The target is a cAMP-binding protein from Rhizobiaceae.

Target sequence: MSDLFLDHFMDLSTGKATVAAGQHIFNQGDAITRLYLMRAGTIHLVRHQADGNVAVLQRALPGMVLAEASVFSSRYHCDAVAVTNSAALIVPVNSVRRLLRRDHAFAGTWASYLSYQLQQARKRAEIASLKTVAARLNAWLAWNDGLLPSKGEWKNLADEIGVSAEALYRELAKRGKSFSHKTS

Starting binder sequence: MSKKKKGKKTKEEIEELEELIENLEEDLKDFKEDVKESIKIIKDRIKELEKDKDGKNDKKVFKELKELLKELLKEFKNFIKYLEKEIKR

Structure prediction before any mutation:
């Protein structure tokens, strides 16, 4: 029962995409033909706002669907930008639309996926309300089963908990030095 | 054209889709309230941070989360609208 949503999405996959860091998978305004299931790396969905600011609406990690409601729109509302070298499974949007019409259990799991994304956003706000980098990192680790991501993903972690990359790196180095200096 | 494409969906298929839509609309009510509460908390936090010059990075995070919550609500509404259109097809 655990990941029926992801199982269906994988079954609909027709191929793979690889994207170098800094490159776009799609751009705001492009016609929607594909959704993506992340397999490796990190991709951000960013929206350019009318006031010139850039909002990061999704930080897609392996196991996440790179989509906001693109299924039901004609054009992407965001740029999708690789932060690190990334790989994803390609899923035709029309295949997802057809499955949603014909499989009501899948439509229910799609709704649950959107609710899950809401809960993730609320958790990020909770973490960002904590006063120190250490407190935010501890809360994030507790939320993620104590698992620190690889160094290539630390910029994403800093963004997620609302601290500068430099502040996060200092905190992590402090923890690593205290631990690693016990032997050569 | 005397006969339309009305026979593509069975009565049972239409009833199942209508039941799904009703359930999703109930979920949407809860989702709307959760988003509204979350946005209120975020707006209050942004206002608090505007009184503190050191809160610039925190304000950016909260503003991004507010936009994300609005998009998630829009996605849920659009999903329901899509299913409603399929009943009419």
């Amino acid at each position: 029962m655990s990941d029926l949503f992801l199982d269906h999405f994988m079954d609909l996959s027709t191929g793979k995409a690889t994207v170098a860091a800094g490159q776009h998978i799609f751009n705001q305004g492009d016609a929607i033909t594909r959704l993506y299931l992340m397999r490796a790396g990190t991709i951000h969905l960013v929206r350019h706002q009318a006031d010139g600011n850039v909002a990061v609406l999704q930080r897609a990690l392996p196991g996440m669907v790179l989509a906001e409601a693109s299924v039901f729109s004609s054009r992407y509302h965001c740029d999708a930008v690789a932060v690190t070298n990334s790989a994803a499974l390609i899923v035709p949007v029309n295949s997802v639309r057809r499955l949603l019409r014909r499989d009501h259990a899948f439509a229910g799991t799609w709704a649950s996926y959107l609710s899950y994304q809401l809960q993730q956003a609320r958790k990020r706000a909770e973490i960002a309300s904590l006063k120190t980098v250490a407190a935010r990192l501890n809360a994030w680790l507790a939320w993620n089963d104590g698992l620190l991501p690889s160094k290539g993903e630390w910029k994403n972690l800093a963004d997620e908990i609302g601290v500068s990359a430099e502040a996060l790196y200092r905190e992590l180095a402090k923890r690593g030095k205290s631990f690693s200096h016990k032997t050569s | 054209m005397s006969k339309k494409k009305k026979g593509k969906k069975t009565k049972e298929e239409i009833e199942e889709l209508e039941e799904l839509i009703e359930n999703l609309e109930e979920d949407l009510k809860d989702f709307k309230e959760d988003v509204k509460e979350s946005i209120k908390i975020i707006k209050d936090r942004i206002k608090e941070l505007e009184k503190d010059k050191d809160g610039k990075n925190d304000k950016k995070v909260f503003k991004e989360l507010k936009e994300l919550l609005k998009e998630l609500l829009k996605e849920f509404k659009n999903f329901i609208k899509y299913l409603e259109k399929e009943i009419k097809r």

All structures and binding effects described here are computational predictions rather than measurements.

## Round 1: Three glutamates

E64I/E67A/E71R is predicted to bind much more weakly, and the starting design remains the baseline. In that design, binder Glu64 rests on target Ala55 and Val56, Glu67 grazes Gln49 and Leu57, and Glu71 forms a salt bridge with Arg47. The variant has no reliable placement. Setting arginine opposite target Arg47 may turn attraction into repulsion, although the three substitutions cannot be separated.

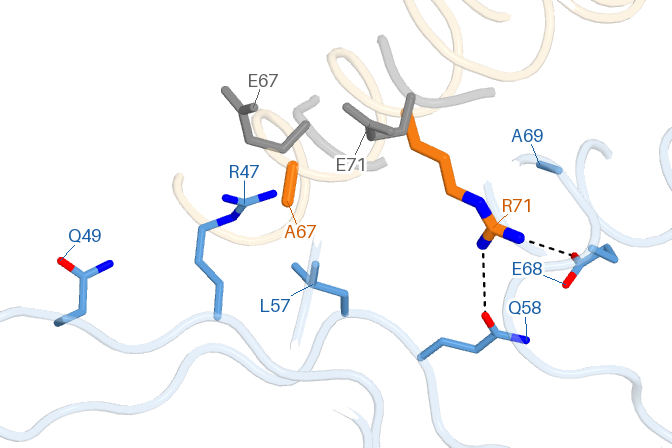
E71R and E67A near target Arg47, Gln49 and Leu57, with old side chains gray, new ones orange and target residues blue. These views use one predicted model apiece and draw its polar contacts as dashes; the discussion ignores those that don't recur across predictions.

## Round 2: Positions 58 and 75

D58V/E75D is expected to hurt badly. Valine cannot keep binder Asp58's salt bridge to target Arg136. Binder Glu75 packs against target Glu68, Ala69 and Leu114 and hydrogen-bonds to the Ala69 backbone, which the shorter aspartate may not reach. No dependable complex emerges to distinguish these explanations.

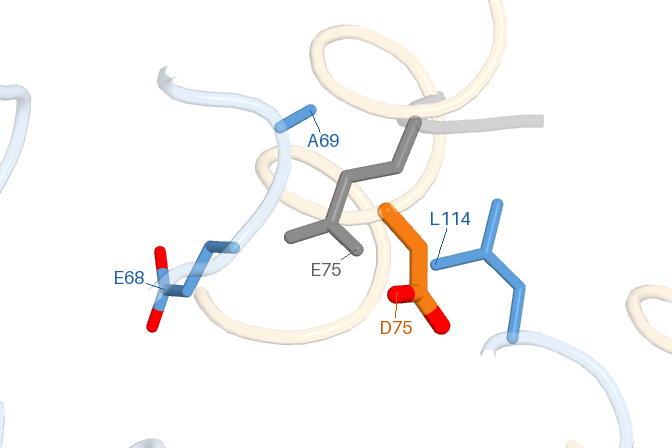
E75D overlaid on the baseline pose, with target Glu68, Ala69 and Leu114.

## Round 3: Positions 17, 58 and 76

For L17I/D58A/F76D, the predicted effect is strongly negative, and the binding geometry becomes uncertain. Binder Leu17 touches target His104, Asp58 pairs with Arg136, and Phe76 lies against Leu114. Besides removing the salt bridge, the substitutions put a charge on a hydrophobic surface, where shedding water is probably costly.

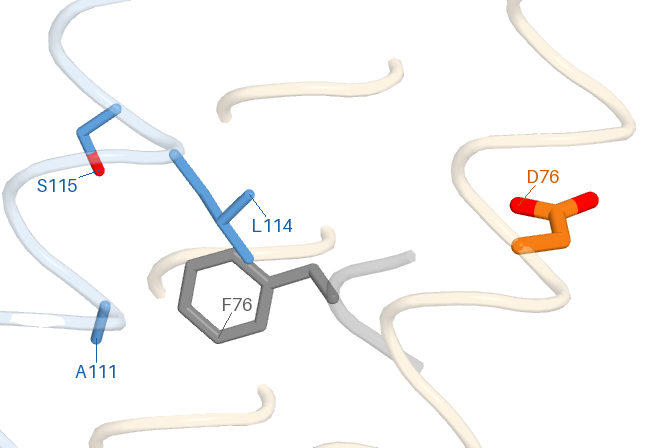
F76D overlaid on the baseline pose, with target Ala111, Leu114 and Ser115.

## Round 4: A hydroxyl at position 79

F79Y alone is predicted to diminish binding sharply. Binder Phe79 sits among target Phe72, Ala107, Trp110 and Ala111, and the tyrosine variant finds no convincing position. This nonpolar pocket seems poorly suited to even one added hydroxyl.

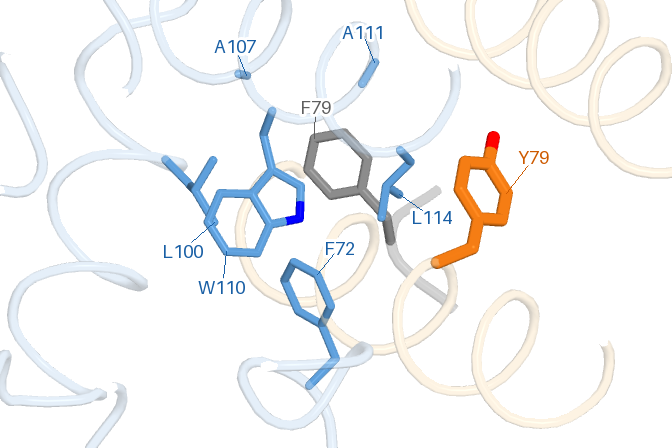
F79Y overlaid on the baseline pose, with target Phe72, Ala107, Trp110 and Ala111.

## Round 5: Serine at position 34

D34S leaves predicted binding essentially unchanged and is not retained. Binder Asp34 packs against target Arg122 and forms a salt bridge with it; serine keeps the packing and supplies a hydrogen bond instead. A neutral polar partner apparently suffices here.

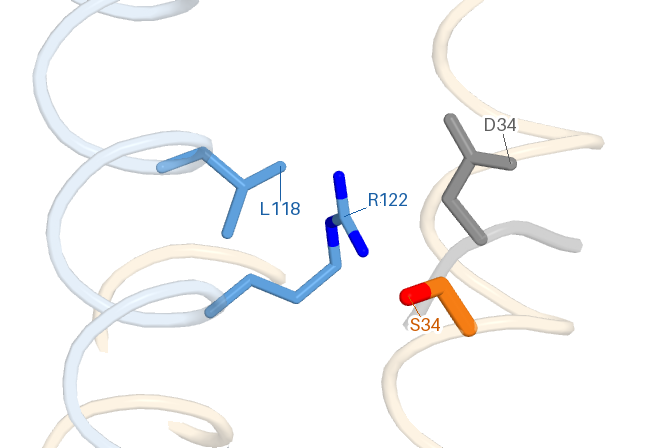
D34S beside target Leu118 and Arg122.

## Round 6: Positions 36 and 75

K36S/E75F is predicted to bind far more weakly, with no well-defined complex. Binder Lys36 has no persistent target contact, so suspicion falls on position 75. Phenylalanine removes the like-charge encounter with target Glu68, but it is bulky and cannot hydrogen-bond to the Ala69 backbone.

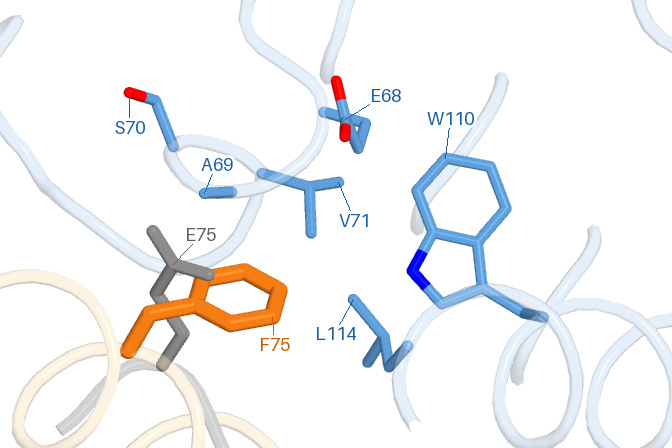
E75F near target Glu68, Ala69, Val71 and Leu114.

## Round 7: Along the second helix

K60L/L68I/E71T is expected to hurt severely. In the baseline, binder Lys60 hydrogen-bonds to the backbone of target Val54, Leu68 packs against Leu57 and Ala121, and Glu71 pairs with Arg47. The substitutions remove both charged groups and alter the branching at 68. With the variant's placement unresolved, any of them could be responsible.

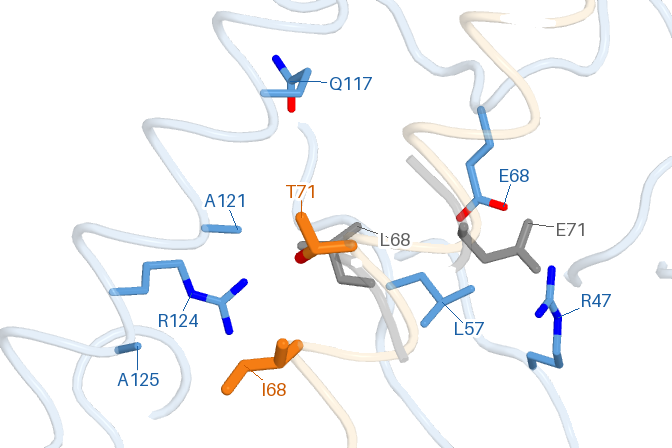
E71T and L68I overlaid on the baseline pose, with target Arg47, Leu57 and Ala121.

## Round 8: Positions 67 and 82

The predicted effect of E67S/Y82E is large and negative, leaving no trustworthy binding mode. Binder Glu67 is peripheral, whereas Tyr82 packs against target Phe72 and Arg101 and hydrogen-bonds to the latter. Glutamate could complement the arginine's charge, but probably cannot replace the aromatic surface.

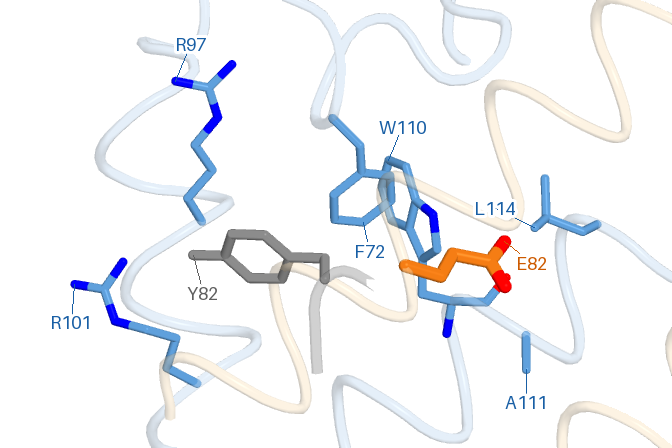
Y82E overlaid on the baseline pose, with target Phe72, Arg97 and Arg101.

## Round 9: Two adjacent leucines

V61L/F62L is predicted to bind more tightly and becomes the baseline. Binder Leu61 keeps valine's contact with target Gly162 and also reaches Ala128, while Leu62 gives up phenylalanine's packing on Ala125, Ala128 and Ser129.

The binder shifts. In its first helix, Ser38, Ile41 and Ile42 gain packing on target Leu118, Arg122 and Ala121, respectively, while Leu17, Phe31 and Asp34 lose some. The benefit may come from this reseating rather than from either leucine's own contacts.

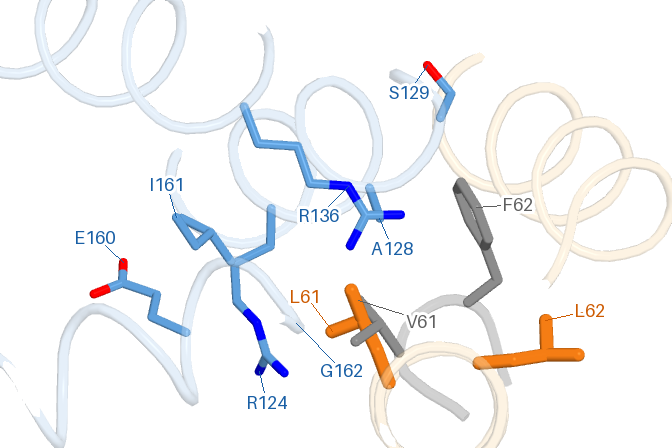
V61L and F62L near target Ala128, Ser129 and Gly162.

## Round 10: Position 79 in the shifted pose

On the new baseline, F79Y is predicted to diminish binding greatly. Binder Tyr79 preserves the packing on target Phe72, Trp110, Ala111 and Leu114, and even hydrogen-bonds to the Ala107 backbone. These contacts do not explain the loss. One inference that also fits round 4 is that burying the hydroxyl costs more than a hydrogen bond repays.

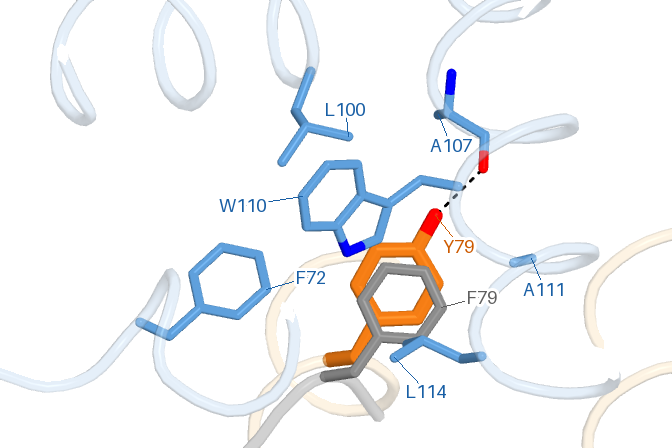
F79Y among target Phe72, Ala107, Trp110, Ala111 and Leu114.

## Round 11: An isomer at position 69

L69I is predicted to boost binding substantially and is carried forward. Binder Leu69 has no lasting target contact in the baseline, whereas isoleucine packs against target Ala121 and Arg122.

The pose moves again: binder Leu17, Leu24 and Phe31 meet target His104, Ala111 and Ser115, respectively, and the first-helix packing gained in round 9 is lost. Since the two side chains are isomers, shape is the likely cause, with branching near the backbone helping the helices settle together.

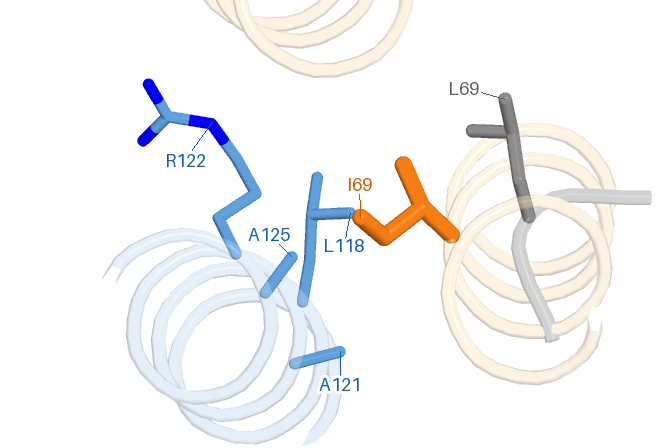
L69I beside target Leu118, Ala121, Arg122 and Ala125.

## Round 12: Facing the target's strands

E64I/L68H/E71N is expected to help, and it becomes the next baseline. Binder Ile64 extends glutamate's contact with target Ala55 to Arg47 and Gln49. His68 packs on target Leu57 where leucine touched Ala121, and Asn71 rests against His77, which glutamate only brushed. Binder Ser38 and Ile41 also engage target Glu126.

Closer packing along the strands may explain the gain, but no single substitution can be credited. E64I also appears in round 1, so its presence alone does not decide the outcome.

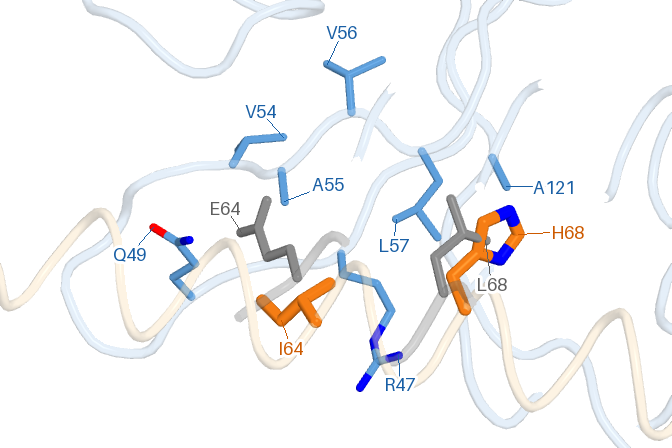
E64I and L68H near target Arg47, Gln49, Ala55 and Leu57.

## Round 13: Two aromatic substitutions

F31Y/L83F has no appreciable predicted effect, so the baseline stands. Binder Tyr31 keeps the packing on target Ser115 and Leu118 and adds a hydrogen bond to Ser115. Phe83 contacts target Leu100 and Ala107, where leucine only skimmed Leu100. Losses elsewhere, including the salt bridge from binder Glu67 to target Arg47, may offset these additions.

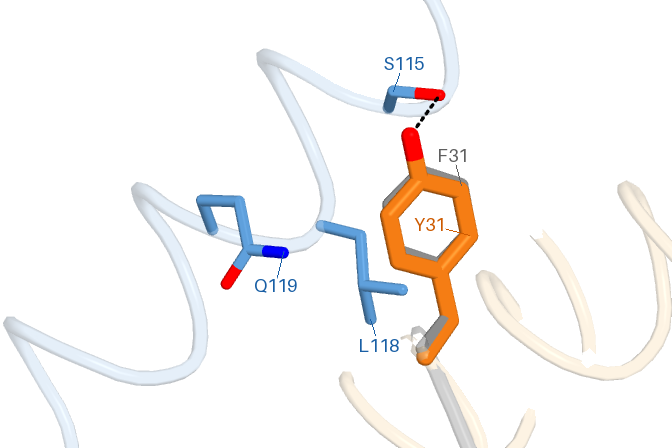
F31Y beside target Ser115, Leu118 and Gln119.

## Round 14: One methylene at position 71

With N71Q, the design is predicted to bind much more weakly and no longer docks convincingly. Binder Asn71 packs on target His77. Glutamine offers the same amide on a longer chain, suggesting that this baseline leaves little room for extra length.

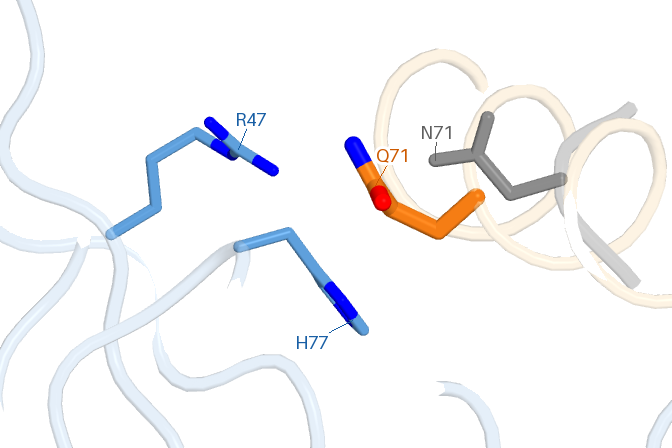
N71Q near target Arg47 and His77.

## Round 15: Adding polar groups

F31E/S38T/L65Y is predicted to bind about as tightly as the baseline and is set aside. Binder Glu31 trades packing on target Ser115 for hydrogen bonds to Ser115 and Gln119, while still touching Leu118. Thr38 keeps serine's hydrogen bonds to target Arg122 and Glu126 and adds packing. Tyr65 reaches beyond target Ala125 to Leu57, Arg124, Ala128 and the Val56 backbone. Binder Asp34, Leu72 and Phe76 each lose a contact, so gains and losses may cancel.

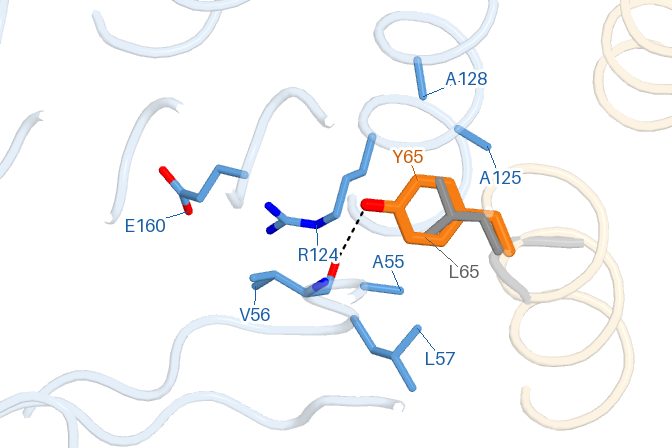
L65Y among target Val56, Leu57, Arg124, Ala125 and Ala128.

## Round 16: Positions 34, 64 and 71

D34L/I64E/N71E is expected to hurt considerably, and no reliable arrangement is found. Unlike the serine of round 5, leucine cannot replace binder Asp34's polar side-chain contacts, now made with target Gln119 and Arg122. The two restored glutamates may also disturb Ile64's packing on the target's strands and Asn71's fit against target His77.

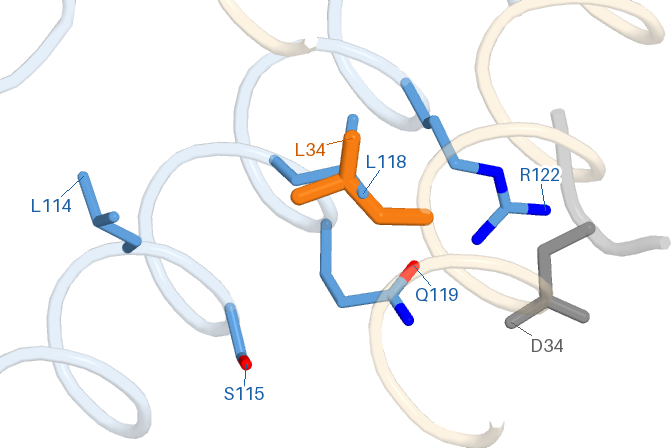
D34L overlaid on the baseline pose, with target Leu118, Gln119 and Arg122.

## Round 17: Positions 45, 61 and 71

For R45I/L61M/N71K, the predicted effect is heavily negative, with the binder's position left in doubt. Binder Arg45 packs on target Ser129 and Lys131 and hydrogen-bonds to the Ser129 backbone, a bond isoleucine's side chain cannot make. Leu61 touches target Ala55 and Gly162, and methionine may fit differently. Lysine lengthens position 71, echoing round 14, but its contribution is not isolated.

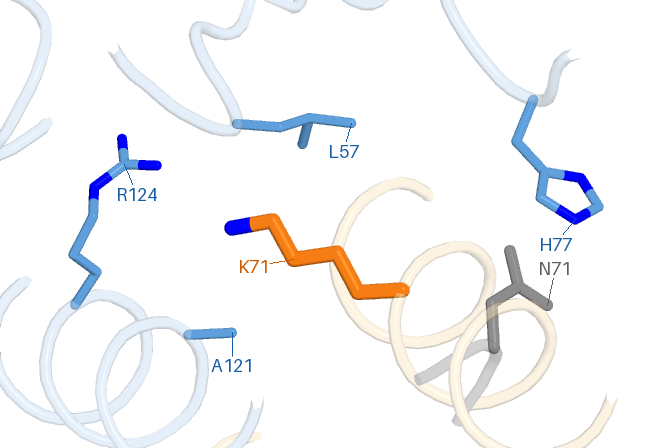
N71K overlaid on the baseline pose, with target Leu57, His77 and Arg124.

## What the target asks of a binder

The best design is the round 12 baseline, carrying V61L/F62L/E64I/L68H/L69I/E71N. It has a confidently modelled interface and is predicted to bind far more tightly than the start.

Final binder sequence: MSKKKKGKKTKEEIEELEELIENLEEDLKDFKEDVKESIKIIKDRIKELEKDKDGKNDKKLLKILKEHIKNLLKEFKNFIKYLEKEIKR

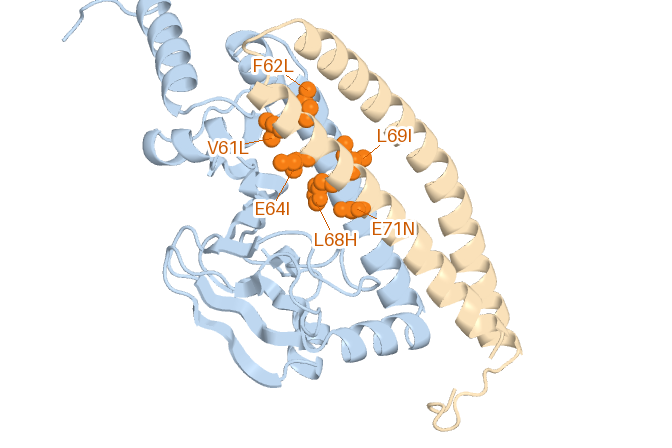
The final complex, with the target pale blue, the binder pale orange and substituted side chains as orange spheres.

The predictions favor a closely fitted hydrophobic face on the binder's second helix. The clearest preferences are Phe79 in the pocket around target Phe72 and Trp110, and Ile69 against target Ala121 and Arg122. Binder Leu61, Leu62, Leu72 and Phe76 extend this face, while Ile64, His68 and a compact Asn71 together suit the target's strands.

Around that core, the predictions favor a hydrogen-bonding residue at binder position 34 for target Arg122. With less certainty, they support keeping Asp58 for target Arg136, Glu75 for the backbone of target Val71 and Phe72, and Tyr82 for target Arg101. Binder positions 31, 38, 65 and 83 appear more accommodating in the combinations tried. The changes to avoid are a hydroxyl at 79, a longer side chain in place of Asn71 and, probably, a charge replacing the rings at 76 or 82.